# Fitting an antibody to an arginine-rich helix

An arginine juts from the middle of a helix on the target, an isochorismatase family protein from Hyphomicrobiales. Around it lie more arginines, a lysine and acidic residues, with a partly hydrophobic strand and loop alongside.

Target sequence: MSLPTKLVVVMAFDLADNGELAPAFDAVQFDSEERALRSARDLSRKHHGVIAWSRDAEPNIGEYGPPTTIFQSGEIPDME

Starting antibody Fv: VH: QVQLTESGPGLVAPSQSLSITCTVSGFSLDSFDMHWVRQPPGKGLEWLVVIEDDDKKYYNSALKSRLSISKDNSKSQVFLKMNSLQTDDTAMYYCARDDDLQYWGQGTTLTVSS VL: DIELTQSPATLSVTPGDSVSLSCRASQSIYNNLHWYQQKSHESPRLLIKYGVIKDSGIPSRFSGSGSGTDFTLSINSVETEDFGMYFCQQDSRDVYTFGGGTKLEIK

The two are predicted to dock like this:
Amino acid sequence: MSLPTKLVVVMAFDLADNGELAPAFDAVQFDSEERALRSARDLSRKHHGVIAWSRDAEPNIGEYGPPTTIFQSGEIPDME
Amino acid sequence: QVQLTESGPGLVAPSQSLSITCTVSGFSLDSFDMHWVRQPPGKGLEWLVVIEDDDKKYYNSALKSRLSISKDNSKSQVFLKMNSLQTDDTAMYYCARDDDLQYWGQGTTLTVSS
Amino acid sequence: DIELTQSPATLSVTPGDSVSLSCRASQSIYNNLHWYQQKSHESPRLLIKYGVIKDSGIPSRFSGSGSGTDFTLSINSVETEDFGMYFCQQDSRDVYTFGGGTKLEIK
């Protein structure tokens, strides 16, 4: 019996020269929401916008639950 | 701008406790994470502990029972306390800021010797 | 705790050579790896964050690659100022760890 895992992600965004939001780097994944929150708080002092989110996941079969926002600061793109 | 300066006793005897201080300027300890890292002579870097901007603390697993960390925002100081010192605790001790350890102090040497 | 294994332990090169330094993690750390340079008698200096992103002011000859468990720091055309120690460090877990380091020395 396998247990569901969580996909936990932090993303950061800066304003490009043209004024549009662009990712500061590729999304960073963590194995816990607590670690992701630490990272997101640290990054929020250095970037224009930051979001941390999680969802339940079964990556082997591609099933994902709904996303839950853990942390949000500044401006982020629409994440629908 | 951002400056980190470590200070400590230099020489201590085995089995004693010590406190090492990191004095910071150019930023508030309420807004940034602070780390301690040590380096024995001729050896690599060993991460010791972090105190986050919200006072949460995380410790090196092997040293947790001997370490404590605290800060005083009004003095812009972070304190590392280490109990039950042994000769292999001899090292350069650095404080650093942020999770990616972007800012480092110059370090302070601790020698543990009879 | 996550073990980081750096190899080789020592690289002896002539200025102008291109080199690659390896860091392997005992478990996936995604892209949560940082590289530091430490010259003799100096504090460490952040070079690369999140595996691939150069810190401000780092020369273009430095680049990082990799994710998951296998990471590489590359120096294209080593300069005399580049000799020293290089460390990798992960912050994927609550307990941070460093690799053992690679010494870059003149041949």

That arginine is target Arg38. Numbering runs sequentially along each chain, without an antibody numbering scheme. All structures and binding changes here were predicted computationally, not measured.

## 1. Heavy-chain Phe32Met + light-chain Asn32Glu + Arg93Ser

The predicted result was a loss in binding. Light-chain Glu32 formed a salt bridge with target Arg35, but sat near negatively charged target Asp31 and gave up a hydrogen bond to the Gln29 backbone. Light-chain Ser93 lost the bridge to target Asp31, while heavy-chain Met32 still rested against target Arg45.

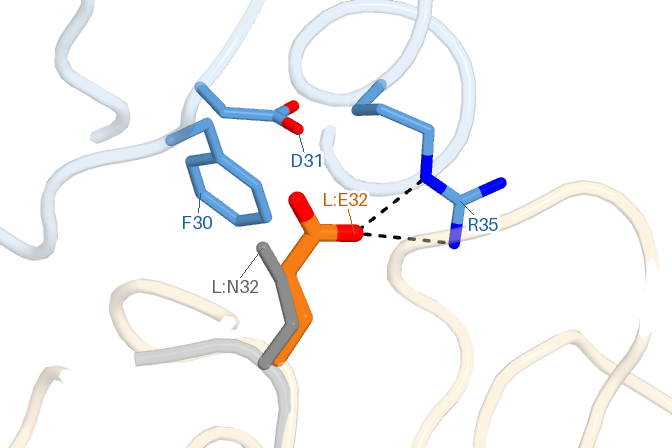
Light-chain Asn32Glu beside target Phe30, Asp31 and Arg35, with the old side chain gray, the new one orange and target residues blue. Each close-up shows one of several predicted models, with close polar atoms joined by dashes; the text goes by what most predictions agree on, which may be fewer bonds.

## 2. Heavy-chain Phe32Tyr + Asp98Gly + light-chain Tyr30Phe

With these substitutions, the binder was predicted to underperform the starting design. Heavy-chain Gly98 removed a likely repulsion with target Asp42, but also a salt bridge to Lys46. Light-chain Phe30 traded contact with target Phe30 for Asp31, and heavy-chain Tyr32 stayed against target Arg45.

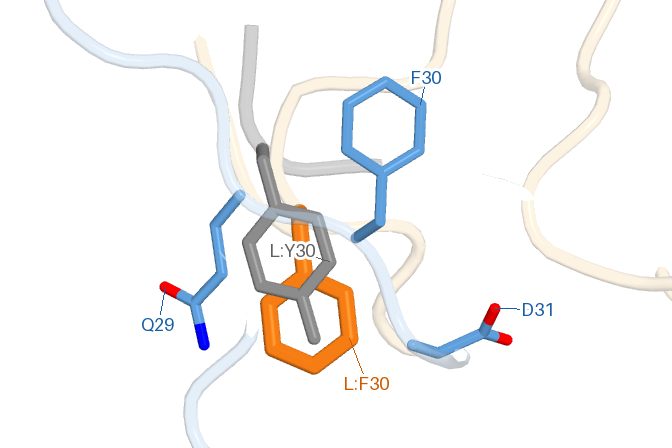
Light-chain Tyr30Phe with target Gln29, Phe30 and Asp31.

## 3. Light-chain Tyr30Arg + Ser92Asp

This variant was predicted to bind far worse. Light-chain Tyr30 had covered target Gln29 and Phe30, whereas light-chain Ser92 only grazed the surface. Losing aromatic packing may have hurt, but the complex was modelled too uncertainly to tell.

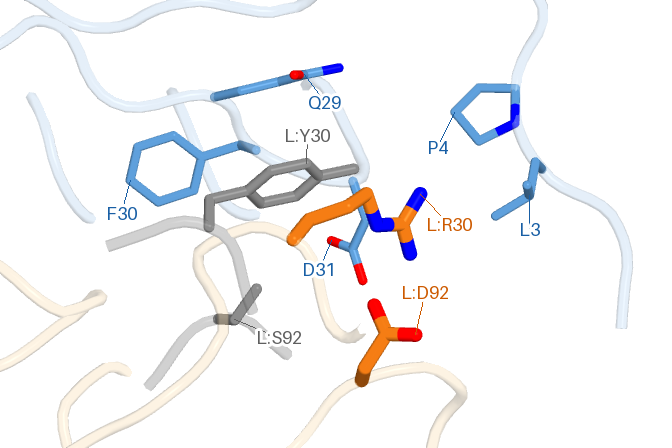
Light-chain Tyr30Arg + Ser92Asp with target Gln29, Phe30 and Asp31.

## 4. Heavy-chain Tyr58Asn + light-chain Asn31Trp + Ile53Thr

The computed verdict was a loss. Heavy-chain Tyr58 had hydrogen-bonded to target Glu34 and leaned on Arg38. Light-chain Ile53 had met target Phe25, and light-chain Asn31 had skimmed the strand. The variant could not be placed reliably, so its contacts offered no explanation.

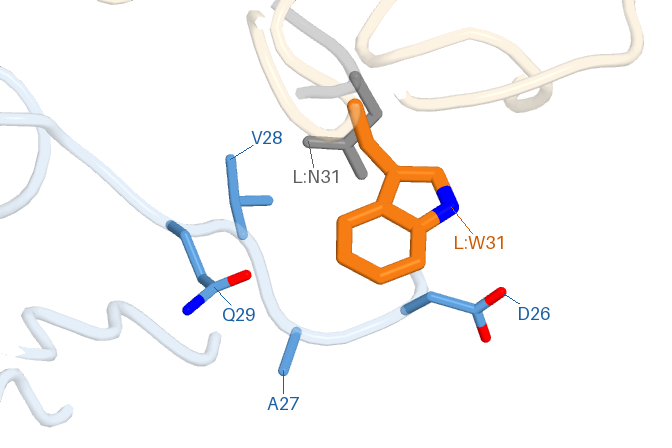
Light-chain Asn31Trp with target Asp26 through Gln29.

## 5. Heavy-chain Ser31Gln + light-chain Val52Phe

With this pair, the binder outperformed the start in the prediction and became the working design. In CDR-L2, valine had made no steady contact, but phenylalanine reached target Asp26 and Val28, plausibly burying more surface. Heavy-chain Gln31 kept its backbone hydrogen bond to target Arg45, although heavy-chain Asp53 and Asp54 each lost a salt bridge. Neither substitution was tested alone.

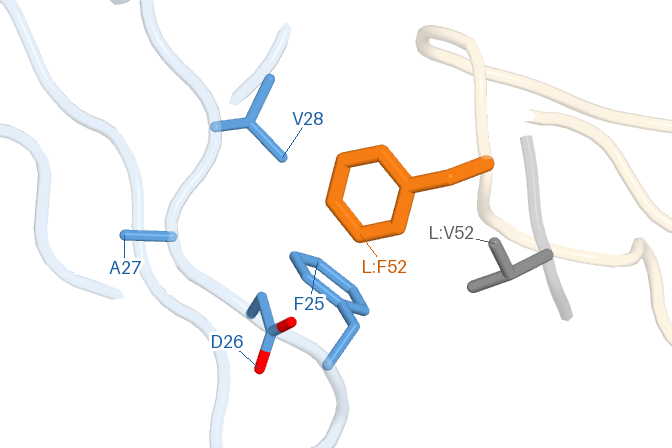
Light-chain Val52Phe with target Phe25 through Val28.

## 6. Heavy-chain Asp33Leu + light-chain Tyr30Ile

This variant was expected to bind about as well as the working design and was not kept. Heavy-chain Leu33 settled against target Arg38 and Asp42, where aspartate had made little contact. Light-chain Ile30 held target Gln29 and Phe30 but lost Asp31, so the effects may have cancelled.

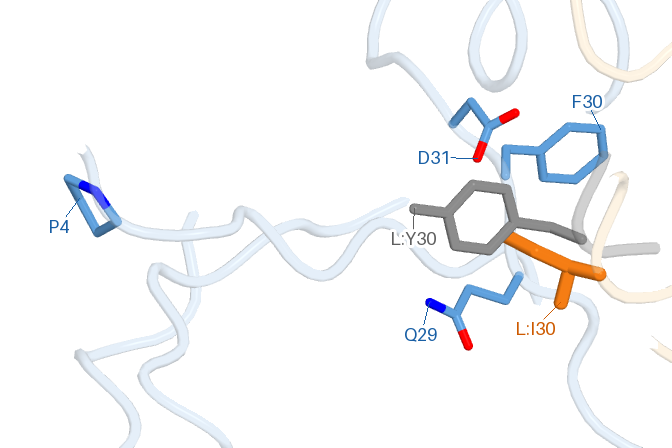
Light-chain Tyr30Ile with target Gln29, Phe30 and Asp31.

## 7. Heavy-chain Asp99Ser + Asp100Glu + light-chain Asp94Glu

The prediction here was weaker binding. In CDR-H3, Ser99 shed a like-charge pairing with target Asp42 but lost its backbone hydrogen bond there. Heavy-chain Glu100 still bridged target Lys46 while approaching Asp42, perhaps merely relocating the repulsion. Light-chain Glu94 left target Glu34 and only brushed Arg35.

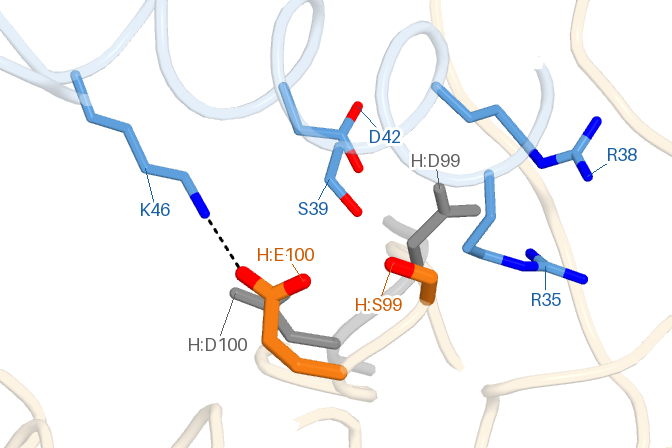
Heavy-chain Asp99Ser + Asp100Glu with target Ser39, Asp42 and Lys46.

## 8. Heavy-chain Gln31Asp + Glu52Trp + Asp99Thr

With these three, the binder beat the working design in modelled binding, and all were carried forward. Heavy-chain Thr99 kept the backbone bond to target Asp42, added another hydrogen bond there and contacted Arg38. A neutral hydroxyl should suit that carboxylate better than a second acid.

Heavy-chain Trp52 exchanged a salt bridge with target Arg38 and repulsion from Glu34 for packing against both. Heavy-chain Asp31 retained the backbone bond to target Arg45. Relieving two like-charge pairings probably helped, though the credit cannot be divided.

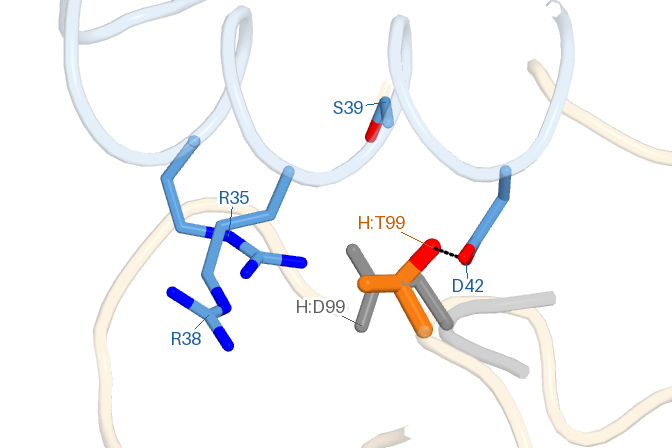
Heavy-chain Asp99Thr with target Arg38, Ser39 and Asp42.

## 9. Heavy-chain Asp53Ser + light-chain Asn31Phe

This variant had about the same predicted affinity and was set aside. Heavy-chain Ser53 surrendered bridges to target Arg38 and Arg41. Light-chain Phe31 stayed on target Val28 but lost both hydrogen bonds to Gln29. A restored bridge from heavy-chain Asp100 to target Lys46 only partly explained this tolerance.

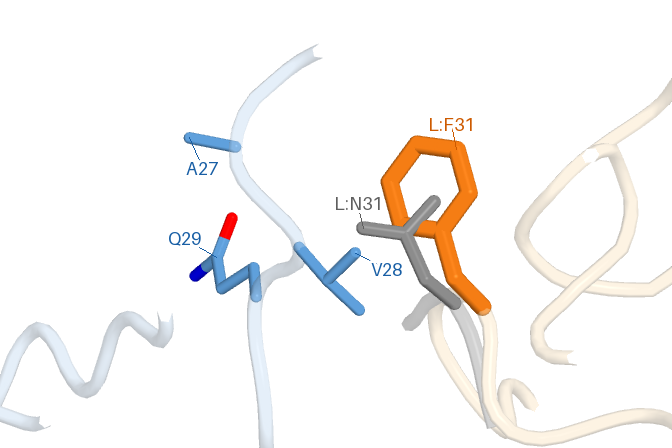
Light-chain Asn31Phe with target Ala27, Val28 and Gln29.

## 10. Heavy-chain Asp33Gly + light-chain Ile53Glu + Arg93Asn

The computed outcome was a loss. Heavy-chain Gly33 dropped a salt bridge to target Arg38. Light-chain Asn93 dropped one to target Asp31, despite gaining a backbone hydrogen bond to Arg35. Light-chain Glu53 put a charge against hydrophobic target Phe25, probably a poor match.

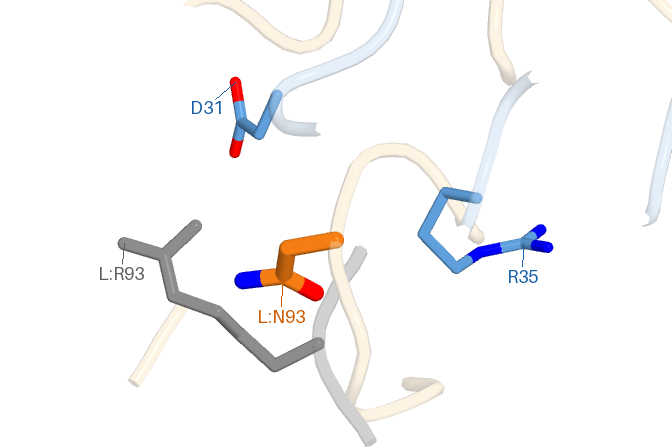
Light-chain Arg93Asn with target Asp31 and Arg35.

## 11. Heavy-chain Thr99Asn + light-chain Tyr30Trp

With both in place, the binder was predicted to trail the working design. Heavy-chain Asn99 lost threonine's hydrogen bonds to target Asp42 and hardly reached Arg38. Light-chain Trp30 kept target Gln29 but lost Phe30 and Asp31. Both larger side chains apparently fitted less well.

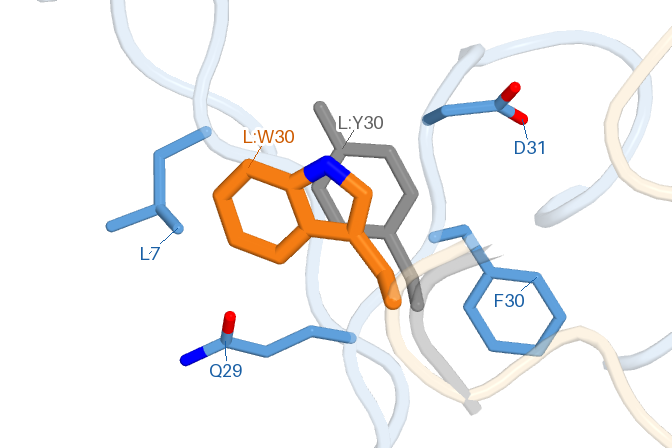
Light-chain Tyr30Trp with target Gln29, Phe30 and Asp31.

## 12. Heavy-chain Phe32Asp + light-chain Ile53Phe

This variant bound far worse in the prediction. Heavy-chain Asp32 gained bridges to target Arg41 and Arg45, but sacrificed ring packing and approached target Asp42. Light-chain Phe53 touched target His47 as well as Phe25. Elsewhere, hydrogen bonds to target Arg45 and Gln29 disappeared. The new salt bridges seemingly could not repay these costs.

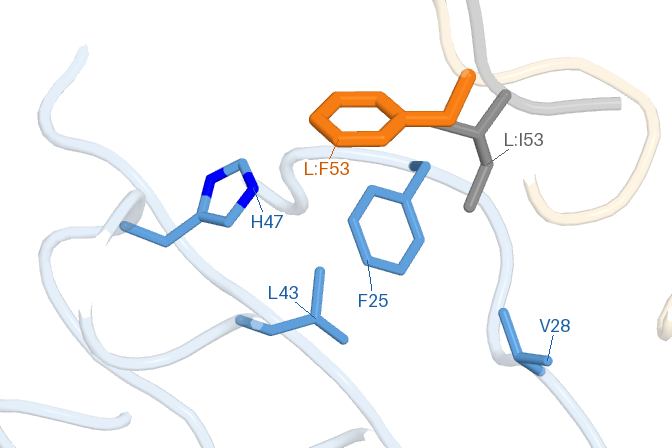
Light-chain Ile53Phe with target Phe25, Val28, Leu43 and His47.

## 13. Heavy-chain Asp53Met + light-chain Tyr50Arg

The modelled effect was a drop in binding. Heavy-chain Met53 replaced two salt bridges with simple packing against target Arg41. Light-chain Arg50 lost tyrosine's hydrogen bond to target Ser39 and laid a charged side chain over Val28 and Phe30, which likely prefer a ring.

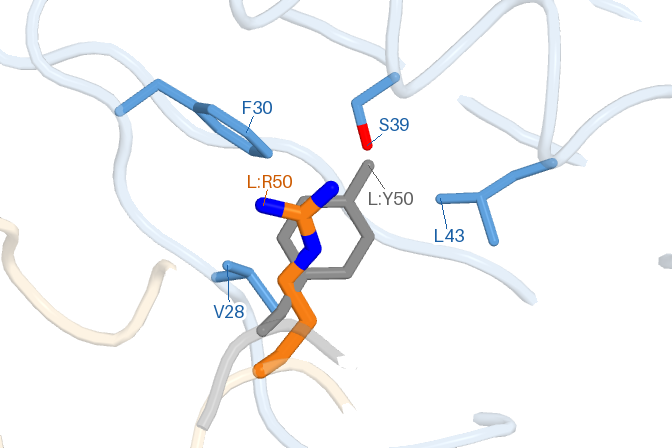
Light-chain Tyr50Arg with target Val28, Phe30 and Ser39.

## 14. Heavy-chain Phe32Tyr + Asp98Gly

With this pair, predicted binding roughly matched the working design, which stayed unchanged. Heavy-chain Tyr32 still lay against target Arg45, while heavy-chain Gly98 gave up both packing and repulsion at target Asp42. That hinted at light-chain Tyr30Phe as the liability in variant 2, although the backgrounds differed.

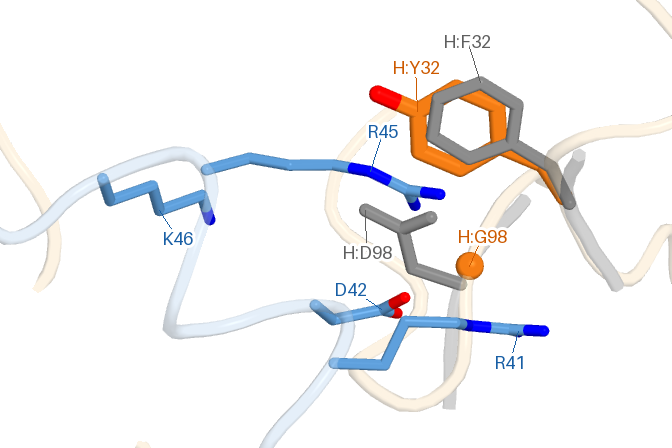
Heavy-chain Phe32Tyr + Asp98Gly with target Asp42, Arg45 and Lys46.

## 15. Heavy-chain Phe32Tyr + Asp53Glu

This variant was predicted to bind better and became the working design. Heavy-chain Tyr32 now hydrogen-bonded to target Arg45 besides packing there. The longer heavy-chain Glu53 preserved bridges to target Arg38 and Arg41. Tyrosine had not formed that bond in variants 2 or 14, so any benefit probably depended on its neighbours.

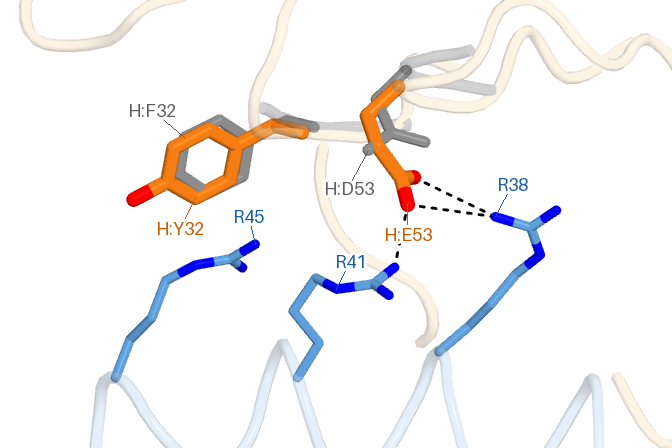
Heavy-chain Phe32Tyr + Asp53Glu with target Arg38, Arg41 and Arg45.

## 16. Heavy-chain Tyr32Trp + light-chain Asn31Val

The prediction was a large loss. Heavy-chain Trp32 remained against target Arg45 without the hydrogen bond. Light-chain Val31 lost close contact with target Val28 and both bonds to the Gln29 backbone. Valine lacks asparagine's amide, and its branching may have disturbed the backbone pairing.

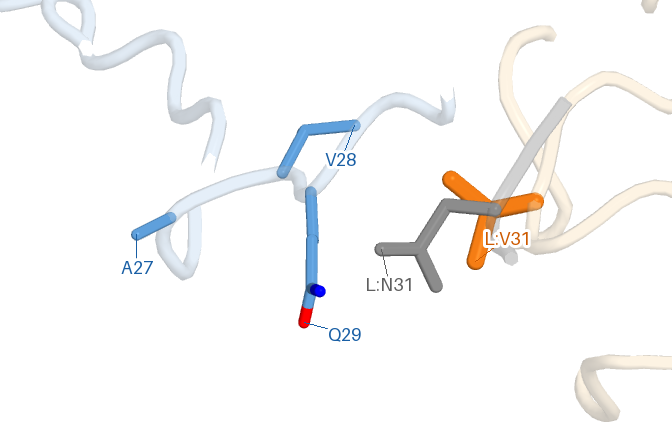
Light-chain Asn31Val with target Ala27, Val28 and Gln29.

## 17. Heavy-chain Lys56Glu + light-chain Asn32Ser + Asp91Gly

With these substitutions, the binder surpassed the working design in computed binding and replaced it. Heavy-chain Glu56 turned a glancing contact into a salt bridge with target Arg38, despite nearby Glu34. Light-chain Ser32 and Gly91 largely withdrew from target Phe30 and Arg35, respectively, and light-chain Asp94 took over the bridge to that arginine. The charge reversal was a plausible contributor but was not isolated.

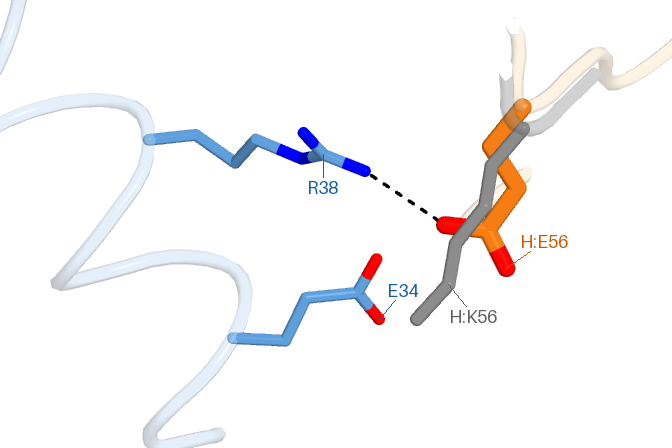
Heavy-chain Lys56Glu with target Glu34 and Arg38.

## What this target wants from a binder

Variant 17 was the best overall, with a confidently modelled interface and far better predicted binding than the start. It carried heavy-chain Ser31Asp + Phe32Tyr + Glu52Trp + Asp53Glu + Lys56Glu + Asp99Thr and light-chain Asn32Ser + Val52Phe + Asp91Gly.

Final sequence: VH: QVQLTESGPGLVAPSQSLSITCTVSGFSLDDYDMHWVRQPPGKGLEWLVVIWEDDEKYYNSALKSRLSISKDNSKSQVFLKMNSLQTDDTAMYYCARDTDLQYWGQGTTLTVSS VL: DIELTQSPATLSVTPGDSVSLSCRASQSIYNSLHWYQQKSHESPRLLIKYGFIKDSGIPSRFSGSGSGTDFTLSINSVETEDFGMYFCQQGSRDVYTFGGGTKLEIK

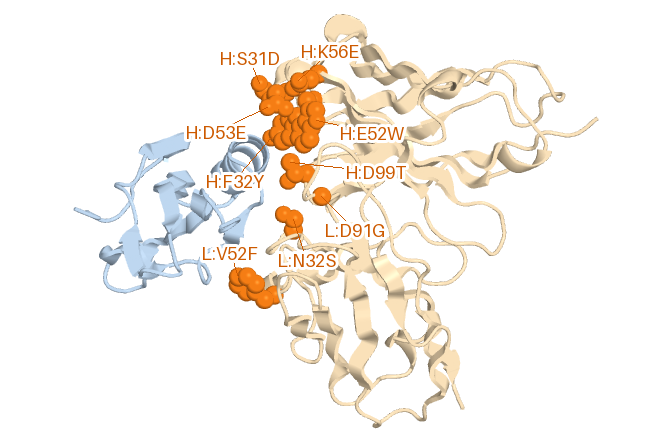
The final complex, with the target pale blue, the binder pale orange and side chains that differ from the start as orange spheres.

On the heavy chain, the predictions favored acids at 53, 54 and 56 around target Arg38 and Arg41, tryptophan at 52 against target Arg38, and tyrosine at 32 against target Arg45. Facing target Asp42, they favored threonine at heavy-chain 99.

On the light chain, they favored aromatics at 30, 50 and 52 over the target strand, isoleucine at 53 on target Phe25, asparagine at 31 bonding to the target backbone, and arginine at 93 opposite target Asp31.

Because substitutions came in groups, the warnings are inferences. The predictions argued against charges at light-chain 30, 50 and 53, methionine, aspartate or tryptophan at heavy-chain 32, and serine or asparagine at heavy-chain 99.